Q: The target is a DUF2188 domain-containing protein from Eubacteriales: MNREYAVYTEDAKIDGIYDNDQMDWFTDYKEAKDFAITKAKEEGTAVYLSEVDDGDFSDRPEVY
The starting binder is an antibody Fv: VH: QVQLVQSGAEVKKTGSSVKVSCKASGYTFTQYLMHWVRQAPGQALEWMGHFNPYESIAKYNDKFKGRVTLTVDRSMSTAYMELSSLRSEDTAMYYCKTNLGRSSYWGQGTMVTVSS VL: DIVMTQSPDSLAVSLGERATINCKSSQSLLKSLFSSNRLTWYQQKPGQPPKLLIYWGSTRASGVPDRFSGSGSGTDFTLTISSLQAEDVAVYYCQNVKSVPRTFGQGTKVEIK

A model of the two together, with the target as the first chain:
Amino acid sequence: MNREYAVYTEDAKIDGIYDNDQMDWFTDYKEAKDFAITKAKEEGTAVYLSEVDDGDFSDRPEVY
Amino acid sequence: QVQLVQSGAEVKKTGSSVKVSCKASGYTFTQYLMHWVRQAPGQALEWMGHFNPYESIAKYNDKFKGRVTLTVDRSMSTAYMELSSLRSEDTAMYYCKTNLGRSSYWGQGTMVTVSS
Amino acid sequence: DIVMTQSPDSLAVSLGERATINCKSSQSLLKSLFSSNRLTWYQQKPGQPPKLLIYWGSTRASGVPDRFSGSGSGTDFTLTISSLQAEDVAVYYCQNVKSVPRTFGQGTKVEIK
């Protein structure tokens, strides 16, 4: 299993699908979480963190 | 393991059409955009368009408008690029690609040679 | 369309020396909500598909050696190979990933001097 973490905002969508090129990707959960918290503080908008296993996005992203 | 396998090389006459296939495996086909990129011999990479396999919506580089059609067969996890009204300058290597996570996955390429 | 212009068109560098490739965009690739640049770098060796090196202007892709680094912001970007290796002989491309069309630079060929 190849597990990665995607950090993104609503503006990463193109035609109803999140664009991989508009996300930040991590292999370390703590690194992803720290990035998401920082991004949310700086942008003042909802930031999502998704677990992605072998290219499959989890149903319930964390929100910061 | 993510893999994109393209159809074989094509030799075409000017004025005809070509349809290149790209069979995807190892990931959820409908969650990622499929891109098509071409490269004429000795030339730069050129983005042709992308296809959203979930909504079945394509976006094209206007340079190719009216000549490129992108489609998919979701049941076969296969993307298609059709280029019509072929000209000699359409001679190129054609690639499909998708970006997953921290990686970019490319097909092996399909050489299309157009002669009169 | 965002035009991507690379310089130089070709570059000869001695083994172990630094190679520097520049990429300029006709519009800012900076995302206004967060200071991140929508720019990727690809490496392409003869007879092979391109390989992703750097995304977001400065983040190395999975499996990319530390000698590759990306820098710059807005409209001016740099790919640096800190100590050129024989296997780094390739053509390097920058790509706009901010908007459609996802335009590429013309490429920079890196050779061993």
How does it sit?

A: All structures and binding effects here are computed, not observed. H: and L: mark the heavy and light chains, numbered sequentially; unprefixed residues are the target's. The Fv covers an acidic loop, with H:K59 pairing with D15 and L:R102 with D19 and D21. H:L33 rests on I17, while L:F34 in CDR-L1 lies against helical F35 and K39.

Q: Before I order H:Y32→F with H:G101→L, are they predicted to hurt binding?

A: Yes, badly. H:Y32 in CDR-H1 hydrogen-bonds to the G55 backbone, and the H:G101 backbone in CDR-H3 to N20. The design has no reliable pose, so losing the hydroxyl or crowding the glycine site are only possible causes.

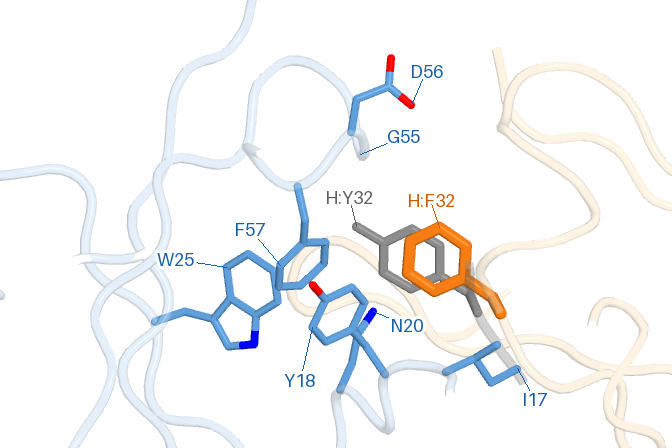
H:Y32→F near G55 and F57, with the old side chain gray, the new one orange and target residues blue. In every panel, a dashed line is a polar contact in that particular model; the discussion ignores those that don't recur across predictions.

Q: Do H:G26→L and L:K31→L improve predicted recognition?

A: No, it is about the same. H:26 only grazes D54 either way. L:K31 brushes D11 and Q22, and leucine just Q22, so little seems to be at stake in this pose.

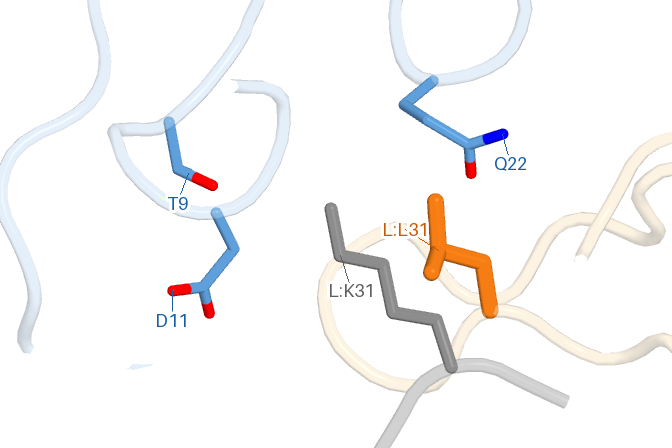
L:K31→L with T9, D11 and Q22.

Q: Is the binder improved by H:S103→G and L:K98→Y?

A: It appears not; predicted binding hardly changes. H:103 makes no lasting contact as either residue, and the new CDR-L3 tyrosine merely skims Q22.

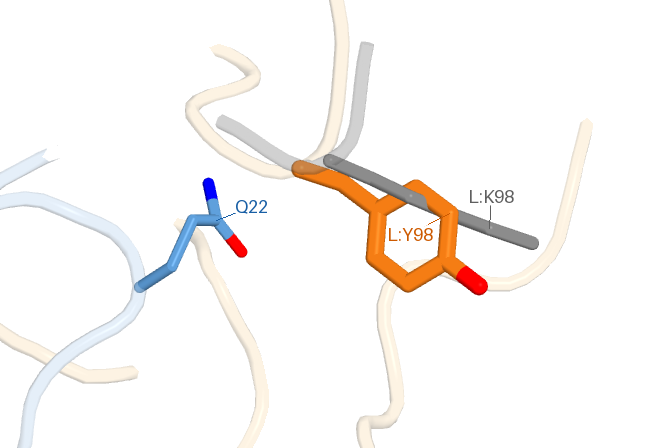
L:K98→Y beside Q22.

Q: Would H:E55→G, L:L33→F and L:V97→A hurt the modelled grip?

A: Yes, they would weaken it. In the parent these residues lie against D15, E43 and D21, respectively. Two shrink and one grows, which could spoil the fit, but without a dependable pose the cause stays open.

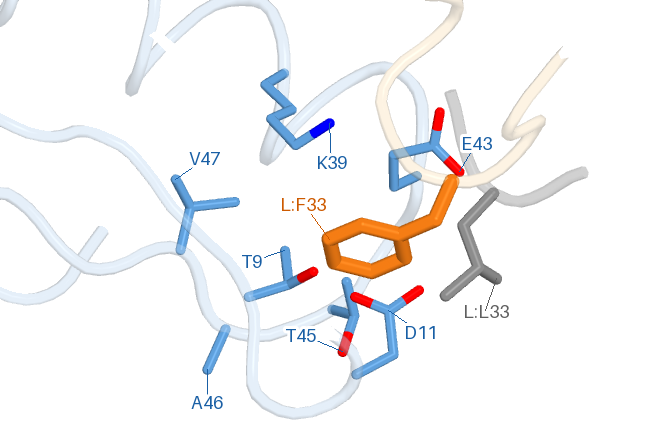
L:L33→F near K39 and E43, with the variant laid onto the parent's pose.

Q: Before ordering H:K59→I with H:G101→T, should I expect binding to suffer?

A: Yes, severely, and the pose is uncertain. Isoleucine cannot replace the CDR-H2 lysine's salt bridge to D15. H:G101 has also now been replaced in two poor designs, suggesting little room beside N20, though neither isolates it.

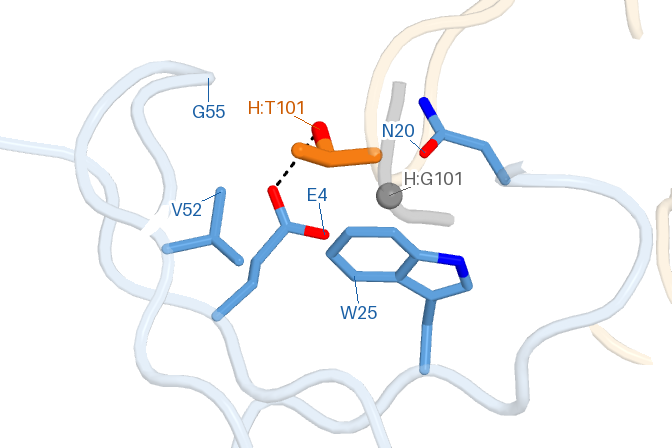
H:G101→T with N20, W25 and G55.

Q: Do H:Y32→Q, H:S103→N and L:W56→M confer better recognition?

A: Yes, predicted recognition improves greatly, and this becomes the parent. H:Q32 gives up the tyrosine's hold on G55 and F57, only brushing I17, Y18 and N20. Flexible L:M56 in CDR-L2 lies on D24 and W25, where tryptophan met M23 and D24. H:N103 makes no stable contact, while H:R102 gains a salt bridge to E4. Smaller side chains may let the Fv settle better, but no single mutation can take the credit.

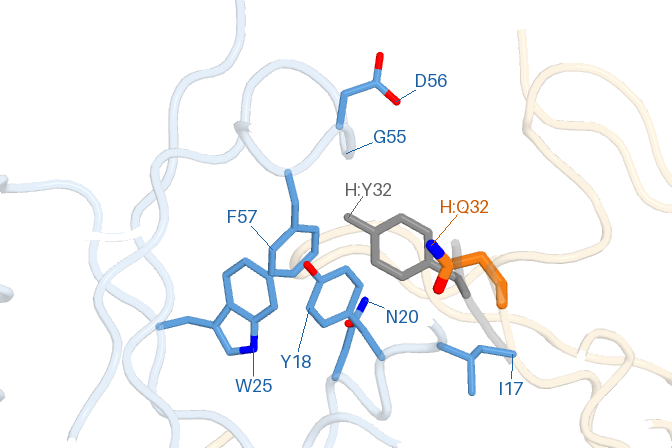
H:Y32→Q among I17, Y18, N20, G55 and F57.

Q: Is the binder improved by H:Y54→H and H:R102→K?

A: Apparently not; predicted binding stays level. H:54 trades contact with D15 for I17. Lysine keeps arginine's charge, its E4 salt bridge and its packing on W25.

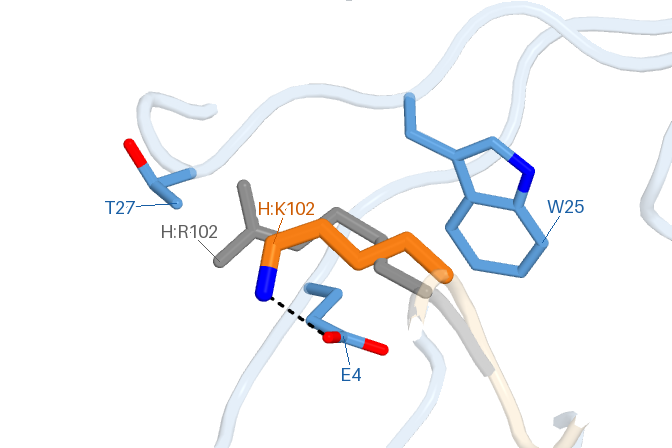
H:R102→K with E4, W25 and T27.

Q: Would H:R102→W with L:L33→K hurt the grip?

A: No, it should hold steady. Tryptophan loses the salt bridge but still hydrogen-bonds to E4 and lies against W25, so the charge seems dispensable. L:33 keeps its backbone bond to E43, which the lysine also leans on.

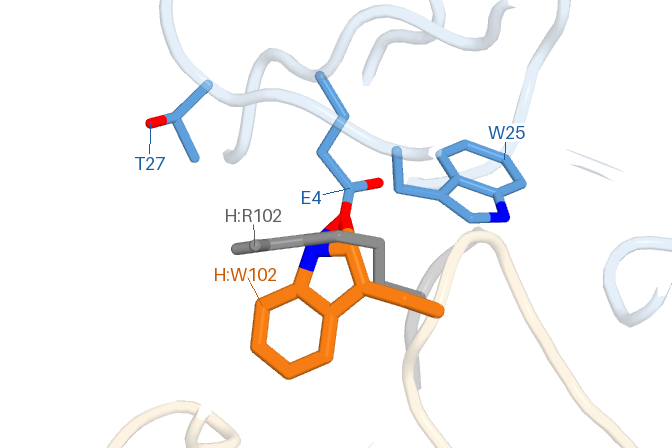
H:R102→W with E4, W25 and T27.

Q: Before I order L:K31→N with L:R38→H, do they hurt predicted binding?

A: Yes, greatly. In this parent, L:K31 pairs with D11 and hydrogen-bonds to Q22; asparagine holds neither. L:R38 pairs with D24 and bonds to the backbone of D21, Q22 and M23, whereas histidine merely rests on Q22. Shorter, largely neutral side chains probably suit this acidic surface poorly.

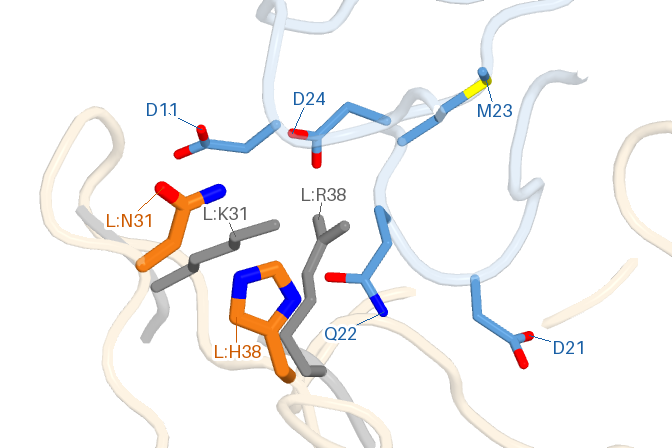
L:R38→H and L:K31→N with D11, D21, Q22, M23 and D24.

Q: Do H:Y54→R and L:R102→H improve recognition?

A: No, predicted recognition falls sharply. H:R54 exchanges packing on D15 for a bond to the G16 backbone. In CDR-L3, histidine loses the salt bridges to both D19 and D21, the likelier cause.

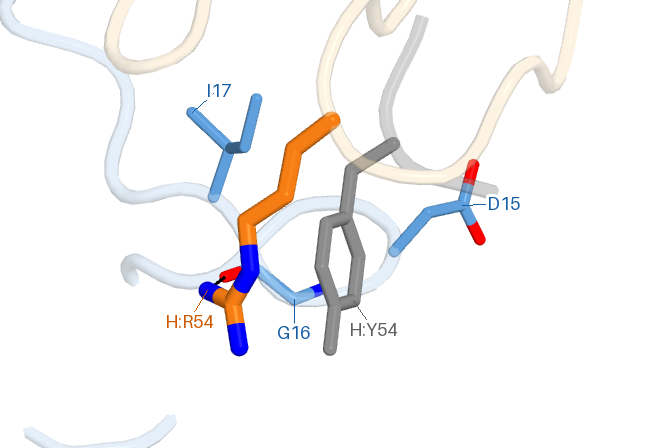
H:Y54→R with D15, G16 and I17.

Q: Is the binder improved by H:P53→L and H:R102→G?

A: It appears not; predicted binding is much the same. H:53 leaves I17. Glycine gives up the E4 salt bridge and W25 packing but keeps the backbone bond to E4, suggesting that this side chain matters little.

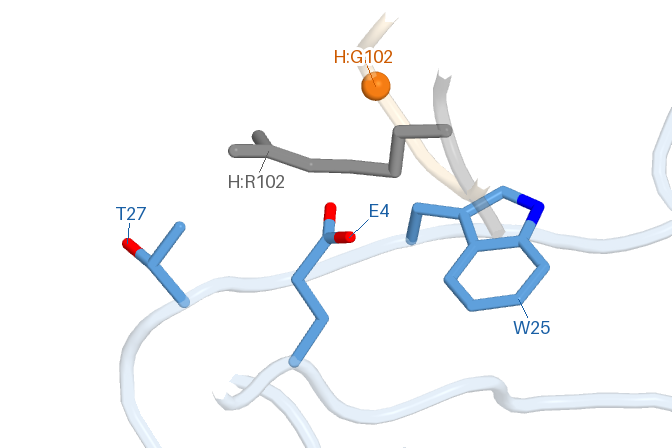
H:R102→G with E4, W25 and T27.

Q: Would L:K31→R, L:S32→G and L:L33→Y hurt the modelled grip?

A: Yes, they would weaken it. Arginine keeps the links to D11 and Q22. Glycine, however, loses serine's hydrogen bonds to K39 and E43, and L:Y33 rests on E43 without the earlier backbone bond. CDR-L1 may be less well anchored to the helix.

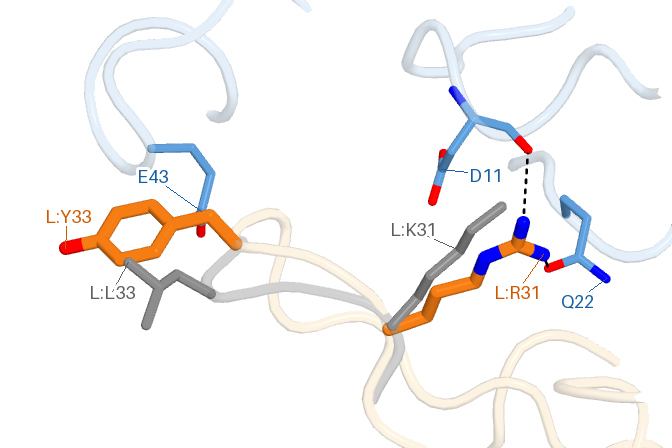
L:K31→R and L:L33→Y with D11, Q22 and E43, the parent laid onto the new pose.

Q: Before ordering H:Q32→F, H:L100→N and L:R38→N, should I expect binding to suffer?

A: Yes, heavily, and no credible pose emerges. H:Q32 touches the target only lightly and H:L100 rests on G55. L:R38 has the most to lose, since asparagine is too short for its network and uncharged, but the other mutations may contribute.

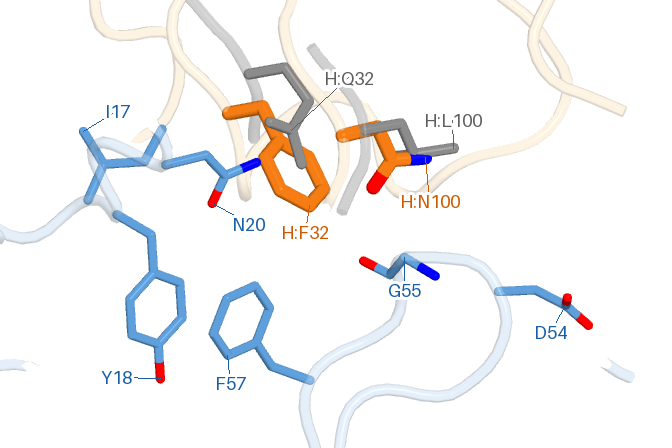
H:Q32→F and H:L100→N near I17, N20, D54 and G55.

Q: Do H:N99→D and L:S36→Y confer better recognition?

A: Yes, predicted recognition improves, making this the parent. In CDR-L1, tyrosine loses serine's side-chain bond to D24 but keeps the backbone one and packs against D24, F26 and F35. H:D99 replaces a hydrogen bond to D21 with a like-charge approach. The aromatic packing plausibly outweighs that repulsion, though neither mutation is tested alone.

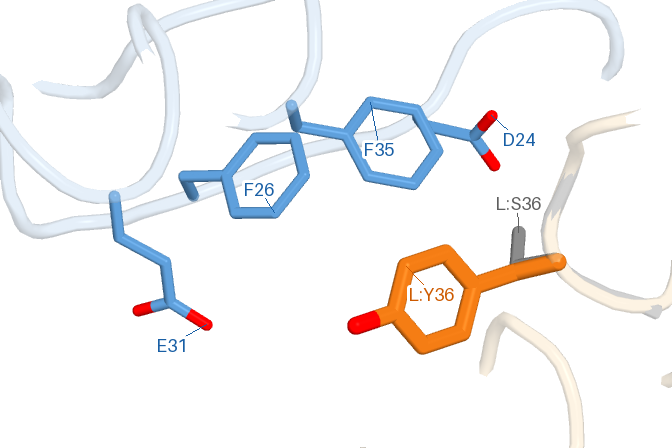
L:S36→Y with D24, F26, E31 and F35.

Q: Is the binder improved by L:S35→Y and L:K98→P?

A: It appears not; predicted binding is far worse, with no trustworthy pose. L:S35 sits close to D24, F35, K39 and E43, where a ring may not fit. Proline could distort the L:98 backbone, which bonds to Q22.

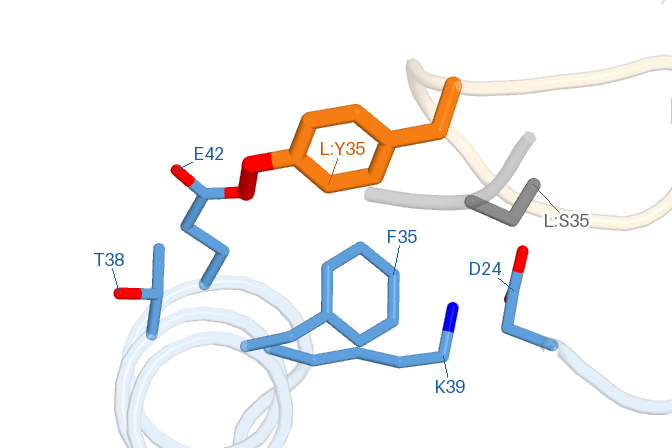
L:S35→Y among D24, F35, T38, K39 and E42.

Q: Would H:Y54→K with L:V100→L hurt the grip?

A: No, they are predicted to improve it, and this design becomes the parent. Lysine keeps tyrosine's packing on G16, adds a hydrogen bond to its backbone and brings positive charge to an acidic loop. L:100 has no persistent contact either way, though an indirect effect is possible.

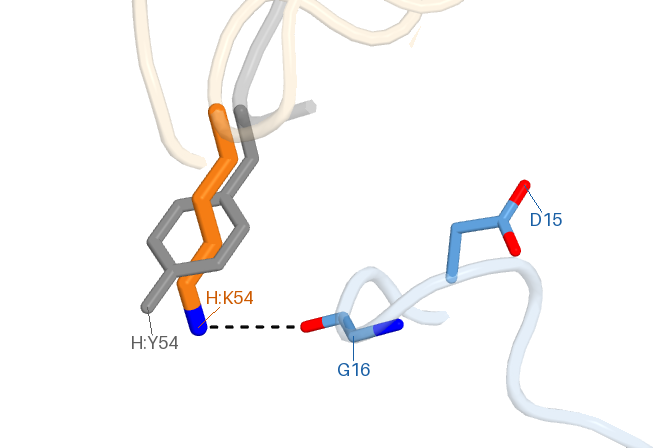
H:Y54→K with D15 and G16.

Q: Before I order H:L100→N with L:L33→Y, do they hurt predicted binding?

A: No, they are essentially neutral. Asparagine swaps packing on D54 and G55 for a bond to the D54 backbone. Tyrosine shifts the packing from E43 to E42 and keeps the backbone bond to E43. Their tolerance here casts suspicion on their partners in the earlier, poorer designs.

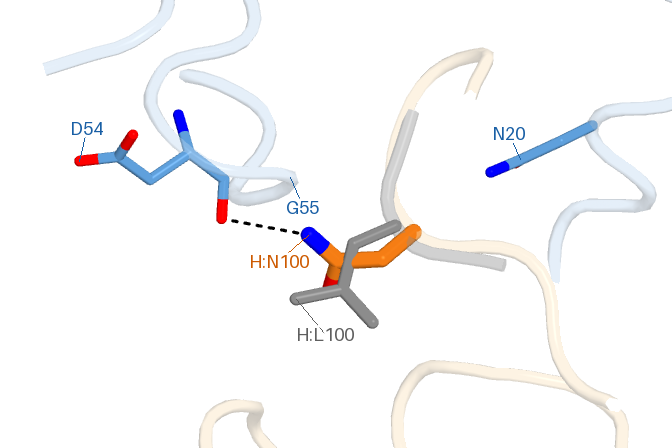
H:L100→N with N20, D54 and G55.

Q: Which design is best overall?

A: The one carrying H:Y32→Q, H:Y54→K, H:N99→D, H:S103→N, L:S36→Y, L:W56→M and L:V100→L. It is predicted to bind far better than the start, with a confidently modelled interface.
Its sequence is: VH: QVQLVQSGAEVKKTGSSVKVSCKASGYTFTQQLMHWVRQAPGQALEWMGHFNPKESIAKYNDKFKGRVTLTVDRSMSTAYMELSSLRSEDTAMYYCKTDLGRNSYWGQGTMVTVSS VL: DIVMTQSPDSLAVSLGERATINCKSSQSLLKSLFSYNRLTWYQQKPGQPPKLLIYMGSTRASGVPDRFSGSGSGTDFTLTISSLQAEDVAVYYCQNVKSLPRTFGQGTKVEIK

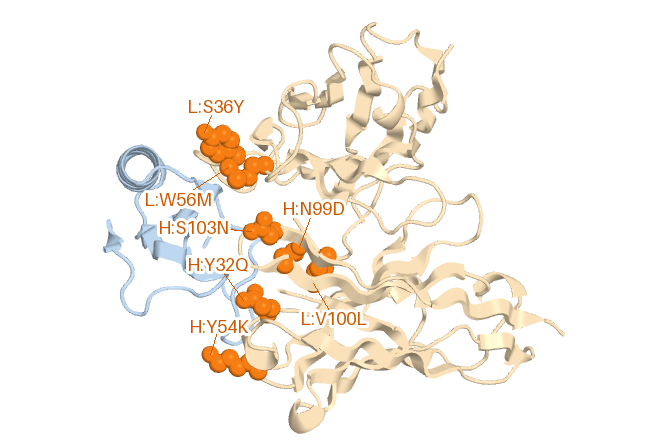
The final complex, with the target pale blue, the binder pale orange and side chains that differ from the start as orange spheres.

Q: What does this target want from a binder?

A: The predictions favor long, positive side chains facing its acids: L:R102 at D19 and D21, L:R38 at D24 and the neighboring backbone, and probably L:K31 at D11. They also favor aromatics at L:34 and L:36 against the helix and F26, a small hydrogen-bonding L:S32, and H:L33 packed on I17. The improved designs bring glutamine to H:32, methionine to L:56 and lysine to H:54, always alongside other mutations. H:102, H:100 and L:33 tolerate variety.

The predictions argue against shortening the light-chain arginines, enlarging H:G101 or L:S35, and placing phenylalanine at H:32 or proline at L:98, although each of these warnings rests on combined mutations.